Side-chain changes in a minibinder against a DUF1851 protein

Our target is a DUF1851 domain-containing protein from Weeksellaceae.

Here is its sequence: MLTTINENWKWKGVNAIKIIDQNDFGNIIFQNIDNSIWRICPEELECIKIAINLEDFNSLKLDNDFIIDWNFEHLVNKCKEEIGNLELNEKYYLIIPAILGGKYETSNISKINFEELISISADLAFQVNNLANGQRIIFKTLNK

And here is the minibinder we start from: NKEDVTVEAAPEPPFSLEEMLELGVEVEDTDDMESGTLYINKDGEDIFSSEEIEEAAREFFRRMLEEELRRRGLIN

Computed backbone of the complex, before any changes:
Amino acid sequence: MLTTINENWKWKGVNAIKIIDQNDFGNIIFQNIDNSIWRICPEELECIKIAINLEDFNSLKLDNDFIIDWNFEHLVNKCKEEIGNLELNEKYYLIIPAILGGKYETSNISKINFEELISISADLAFQVNNLANGQRIIFKTLNK
Amino acid sequence: NKEDVTVEAAPEPPFSLEEMLELGVEVEDTDDMESGTLYINKDGEDIFSSEEIEEAAREFFRRMLEEELRRRGLIN
């Protein structure tokens, strides 16, 4: 996983040295080589610094709003019931990414391999990095 | 930040997520469904005008993911 993070997110200037935590939606908290703490959020197409070091992160973890956001507990329970349990190395993911208007609902959630999720979401994140907030993408479905 | 990116799809648009997003590819539905519009929506607002358009967008992303995984040799 560290190799996958570093290969796919190096354009953000990261060099991950340790994975600290992960959730059922493939979010990753990792320690960077400069001791800063970062979060990958696949559904937001995001890799951002969340703390200046581990001590600062441990203080952040005490915040109830962080715990609720990180665990996705109610949504994960619905996903287990309506979609199925995660197999080894599987994660839930939003089919339409949240940054593109995708909803946090089981109708917009499926399962994927964890490394595939990180790699695909990072590639998409790189491609949309130059698009402005509110920029439109027009789509039409194709004939078979 | 107000620029619209619209690209008319070829008869068979590229299935690569990379190409489709770079070009703002339009995905056309033959079941008389109208074209849908997606936005870069960092605020998480509900932007879909109908359930049919939202399902079409979901199908578009399913197809793109599958084709990208095939292109990478990760599925058949």

Every structure and outcome that follows is a computer prediction, and none has been measured.

We begin with D29S, which is predicted to be harmless. Position 29 lies in the binder's second strand, where neither aspartate nor serine keeps up a contact with the target. Elsewhere, binder Arg72 loses its salt bridge to target Asp123 at no apparent cost. The starting design remains our parent sequence, the best so far, and only an improvement will replace it.

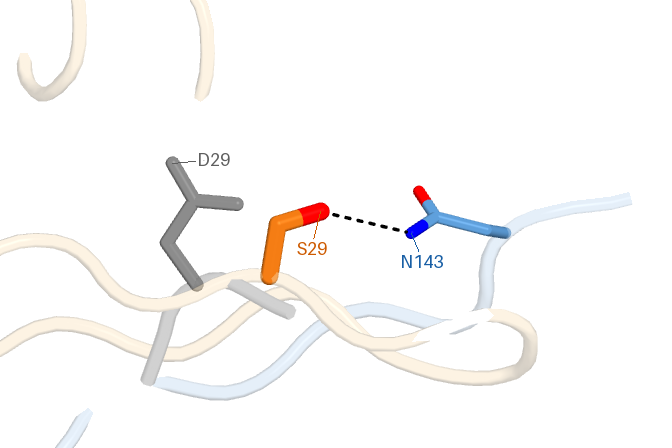
D29S is shown near target Asn143, with the old side chain in gray, the new one in orange and target residues in blue. In every panel, a dashed line is a polar contact in that particular model; the text follows the consensus of the predictions, so the two can differ.

With I40V, computed binding stays about level. Binder Ile40, in the third strand, nestles among target residues including Leu100, Leu131 and Ile137, while its backbone hydrogen-bonds to target Gly134 and Gln135. Valine is also branched and nonpolar, so it may do a similar job, but the variant cannot be placed reliably enough to check. We keep isoleucine.

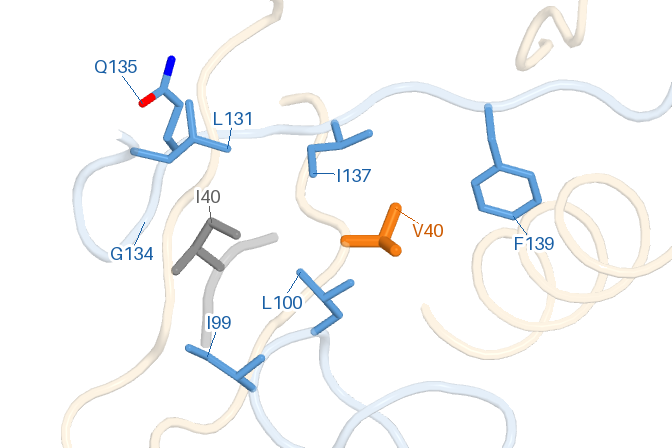
I40V is overlaid on the earlier pose, among target residues including Leu100, Leu131 and Ile137.

The mutation E54W is disfavored by the calculation. Glu54, in the binder's second helix, lies against target Lys103 and forms a salt bridge with it. Tryptophan removes that charge and adds a bulky ring. The lost pairing is a reasonable explanation, although the variant's placement is uncertain. Glutamate stays.

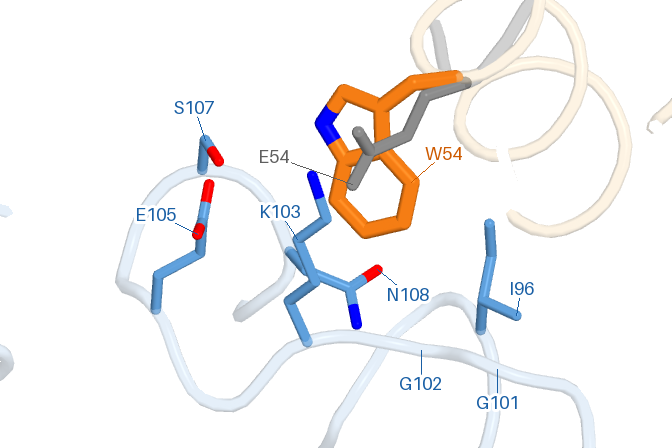
E54W appears with nearby target residues, including Ile96, Lys103 and Glu105.

Now take two mutations together, D29E+Y39F, which leave computed binding essentially unchanged. Binder position 29 still has no lasting partner, and at position 39, in the third strand, either aromatic ring rests against target Arg136. Binder Met64 picks up a contact with target Thr141, while binder Arg72 loses its salt bridge to target Asp123. The pair is not carried forward.

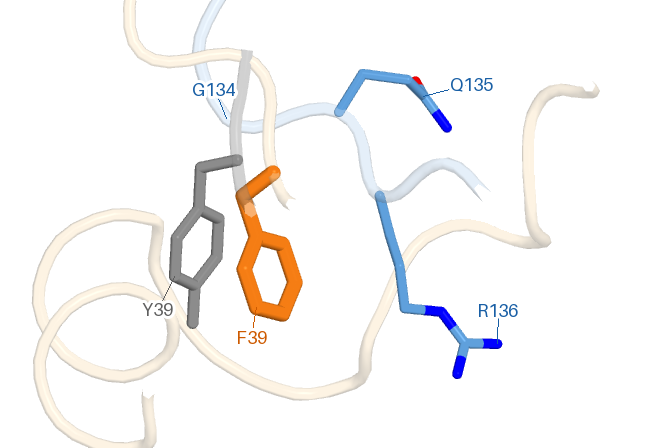
The Y39F mutation is drawn beside target Gly134, Gln135 and Arg136.

For L21G, the calculation shows no real preference. Leu21 belongs to the binder's first helix, and neither it nor the glycine engages the target consistently. Glycine generally destabilizes helices, but no clear penalty shows up here. The parent sequence stands.

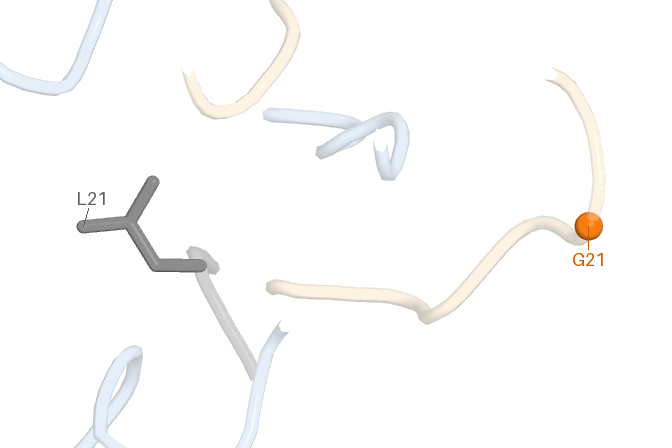
L21G is seen with the old binder overlaid on the new pose and no target residue near enough to draw.

E12A comes out neutral in the calculation. Glu12, in a binder loop, only grazes target Leu142 in this parent sequence, so there may be little to lose by trimming it. We have no dependable structure for the alanine variant, and we retain glutamate.

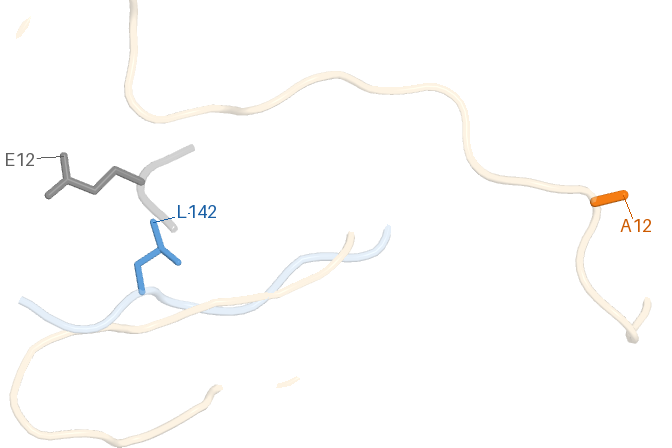
E12A is overlaid on the earlier pose, next to target Leu142.

The next round combines F15K+E34L, and computed binding goes up sharply. Neither original residue has a persistent contact with the target. Now binder Lys15, in a loop, makes a hydrogen bond between its backbone and that of target Gly134. Binder Leu34, in the third strand, pairs its backbone with target Thr141, leans against that residue, and adds a backbone hydrogen bond to target Asn143. Binder Ala10, Met20 and Asp29 also gain contacts, with target Gln135, Gly134 and Asn143 respectively.

Notice how much of this involves backbone. The new side chains may help the binder settle along this stretch of the target, outweighing the contacts that binder Leu69 and Arg72 lose with target Ile120 and Asp123. We cannot divide the credit between the mutations, and both enter the parent sequence.

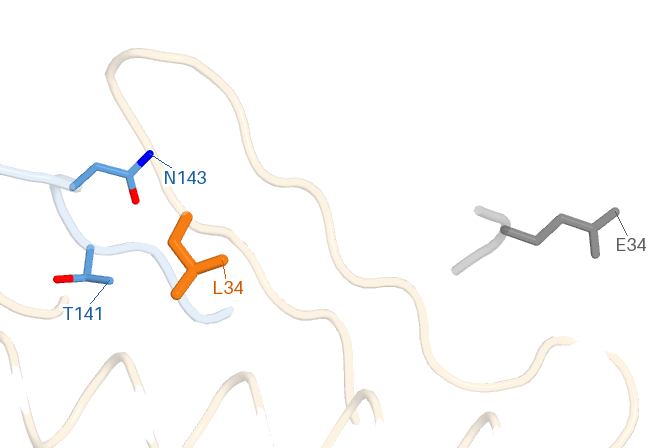
E34L is shown with target Thr141 and Asn143, the old binder overlaid on the new pose.

On that background we try V7E, and the modelled interface deteriorates badly. Val7, in the binder's first strand, fits against target Gln127, Val128, Ile137 and Phe139, a largely nonpolar patch. Glutamate holds none of these contacts, probably because burying a charge there is costly. The binder shifts, and its neighboring Val5, Thr6 and Glu8 lose backbone hydrogen bonds to the target. Valine stays.

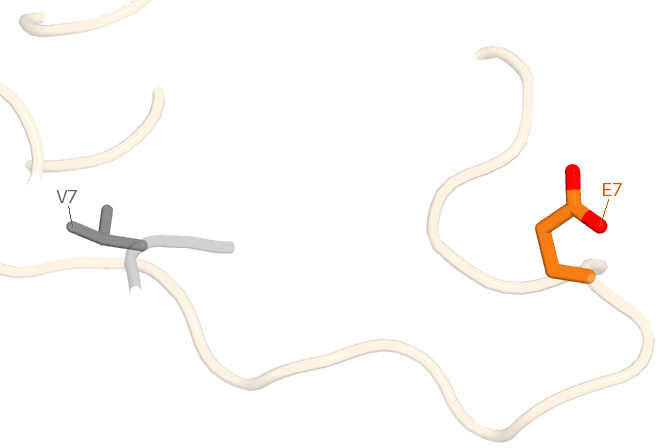
V7E is seen with the old binder overlaid on the new pose and no target residue within drawing range.

F61W is predicted to be very harmful. From the binder's second helix, Phe61 reaches a hydrophobic cluster of target Ile95, Ile96, Pro97, Leu100 and Phe139. Tryptophan touches all of these and target Leu124 too, so the local contacts do not explain the drop. Perhaps the larger ring disturbs the wider fit: binder Asp29 loses its hydrogen bond to target Asn143, and binder Arg63 approaches another positive charge, target Lys144. We keep phenylalanine.

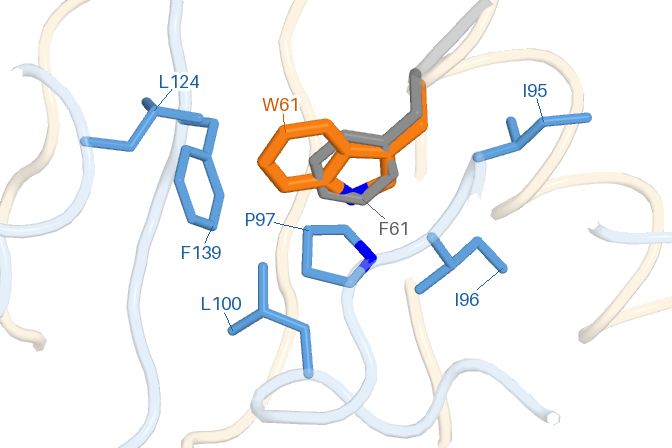
F61W sits among target Ile95, Ile96, Pro97, Leu100, Leu124 and Phe139.

With A57E, computed binding goes down steeply. Ala57, on the same binder helix, just brushes target Ile96. A longer, charged side chain may be hard to accommodate beside that nonpolar residue, but without a trustworthy pose this remains an inference. Alanine is retained.

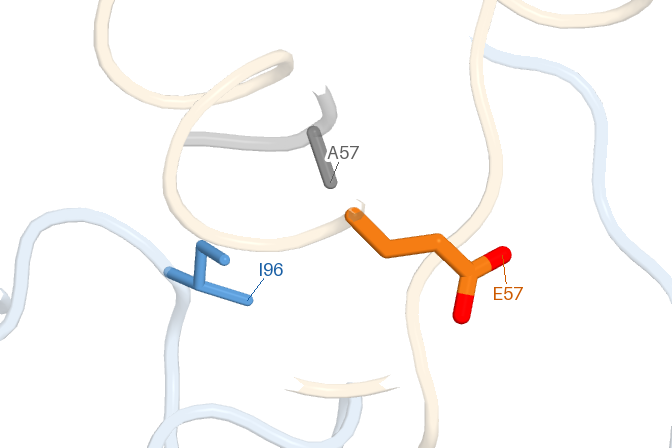
A57E is overlaid on the earlier pose, beside target Ile96.

D29E, taken alone, makes no appreciable difference to computed binding. In the current parent sequence, binder Asp29 hydrogen-bonds to target Asn143. Glutamate offers the same acidic group on a longer arm and preserves the bond, which may be why so little changes. We stay with aspartate.

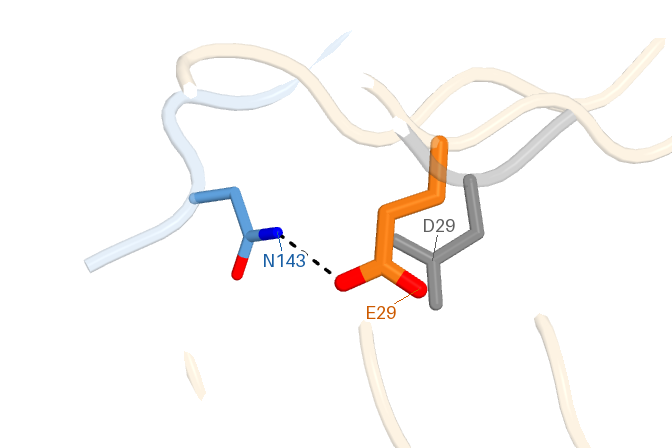
D29E is drawn with target Asn143.

Next is A10W, which the calculation strongly disfavors. Ala10, in a binder loop, rests on target Arg136 and uses its backbone to hydrogen-bond with target Gln135 and Arg136. Tryptophan keeps all that and also reaches target Ile138. But look at the neighbors: binder Glu12 loses a salt bridge to target Arg136, and binder Lys15 loses its backbone bond to target Gly134. The big ring seems to gain its contact at the expense of the surrounding loop, and we set it aside.

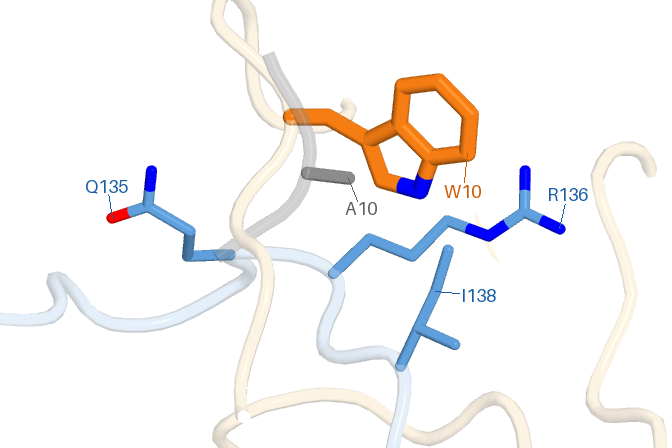
A10W appears alongside target Gln135, Arg136 and Ile138.

When we make E3S, the modelled interface improves. Glu3, in the loop at the binder's amino terminus, has only a glancing contact with target Leu142. Serine lies against target Asp123 instead, and binder Val5 gains a contact with target Leu124. A small, uncharged polar residue can plausibly approach an aspartate that would repel glutamate. Ser3 joins the parent sequence.

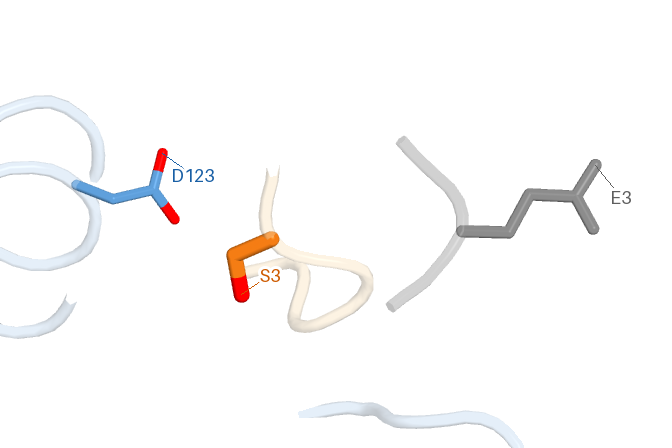
E3S is shown with target Asp123, the old binder overlaid on the new pose.

E12D is predicted to be harmless, with no gain either. The shorter acid maintains the salt bridge from binder position 12 to target Arg136, although binder Glu26 loses its own bridge to that arginine. Either acid appears to serve, and glutamate remains.

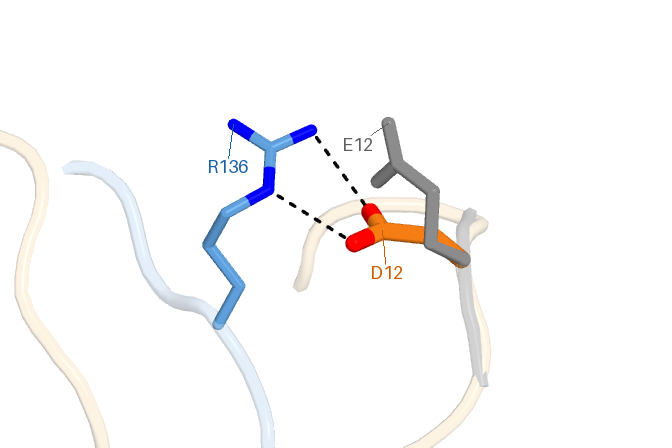
E12D is drawn next to target Arg136.

Now Y39F by itself is favored by the calculation. Removing the hydroxyl leaves the binder's ring against target Arg136, as before. The visible change lies further along, where binder Asp43 gains a backbone hydrogen bond and close contact with target Asn133. The contacts do not tell us how one leads to the other. Recall that this mutation was neutral when paired with D29E in the starting design, so its benefit may depend on context. We carry Phe39 forward.

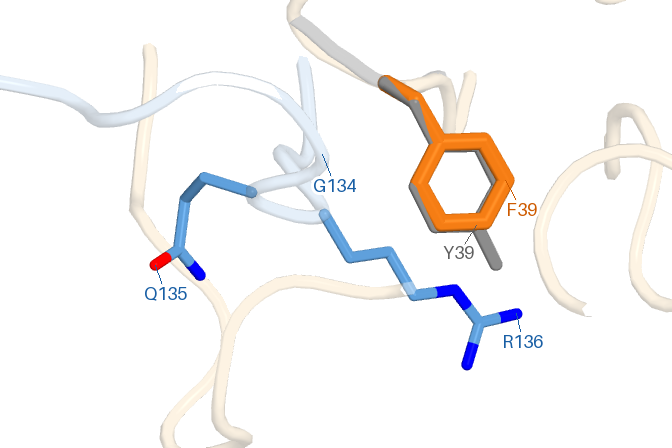
Y39F appears with target Gly134, Gln135 and Arg136.

M20D sends computed binding far down. Met20, in the binder's first helix, lies over target Gly134, whereas aspartate finds no stable partner. Binder Ala9 also loses its contacts with target Leu131 and Gln135, and binder Ala10 its backbone bond to that glutamine. A long, flexible, nonpolar side chain probably covers this piece of target backbone in a way that a short acid cannot. Methionine stays.

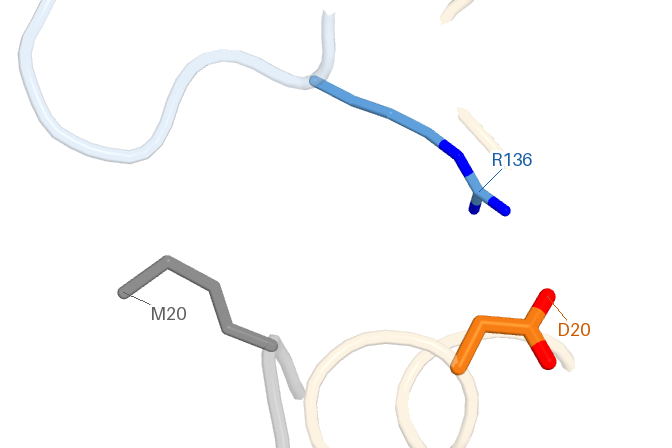
M20D is shown with target Arg136, the old binder overlaid on the new pose.

With D46V, the modelled interface deteriorates greatly. Asp46, in a binder loop, forms a salt bridge with target Lys103. Valine exchanges this for contact with target Leu100 and Gly101. Some contacts appear elsewhere, but binder Ala9, Ala10 and Pro14 lose interactions with target Leu131, Gln135 and Gly134 respectively. The added packing apparently cannot make up for these and the missing charge pair, so we keep aspartate.

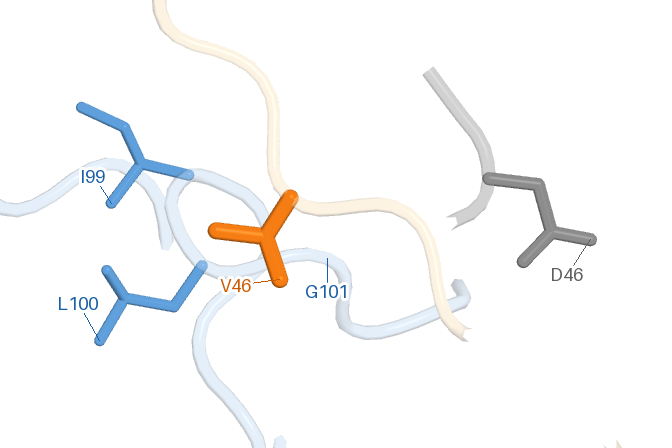
D46V is shown with target Ile99, Leu100 and Gly101, the old binder overlaid on the new pose.

The best design overall therefore carries E3S+F15K+E34L+Y39F. Its predicted binding is far better than that of the start, and its interface is modelled with confidence.

Here is its sequence: NKSDVTVEAAPEPPKSLEEMLELGVEVEDTDDMLSGTLFINKDGEDIFSSEEIEEAAREFFRRMLEEELRRRGLIN

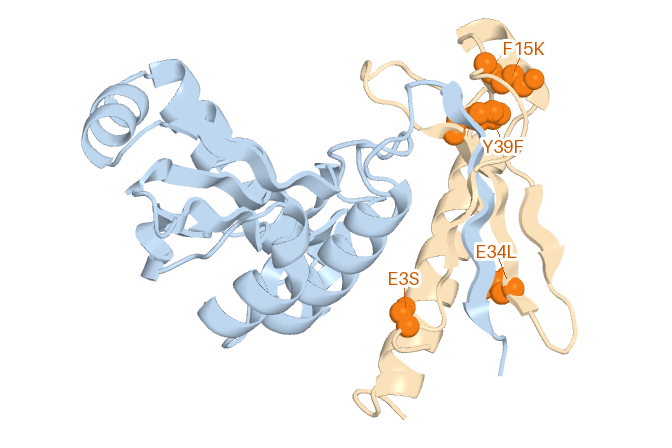
The whole final complex shows the target in pale blue and the binder in pale orange, with side chains that differ from the start as orange spheres.

So what does this target want? The predictions favor a binder whose first and third strands, with their adjoining loops, make backbone hydrogen bonds along the target from Gly134 to Asn143. In the binder, they favor Lys15 and Leu34 as a pair, phenylalanine at 39 against target Arg136 in the later background, and a small polar residue at 3 beside target Asp123.

They also favor nonpolar side chains of fitting size: binder Val7 on the patch around target Val128 and Ile137, binder Phe61 on the cluster around target Ile96, and binder Met20 over target Gly134. Acids are preferred at binder positions 46 and 54, both facing target Lys103. Binder positions 12, 21, 29 and 40 tolerate the substitutions tried, though the poses with Ala12 and Val40 are uncertain.

What the predictions tell us to avoid in the binder is an acid at 7, 20 or 57, a hydrophobic replacement for the acids at 46 and 54, and tryptophan at 10 or 61, where the larger ring touches more of the target and computed binding still falls.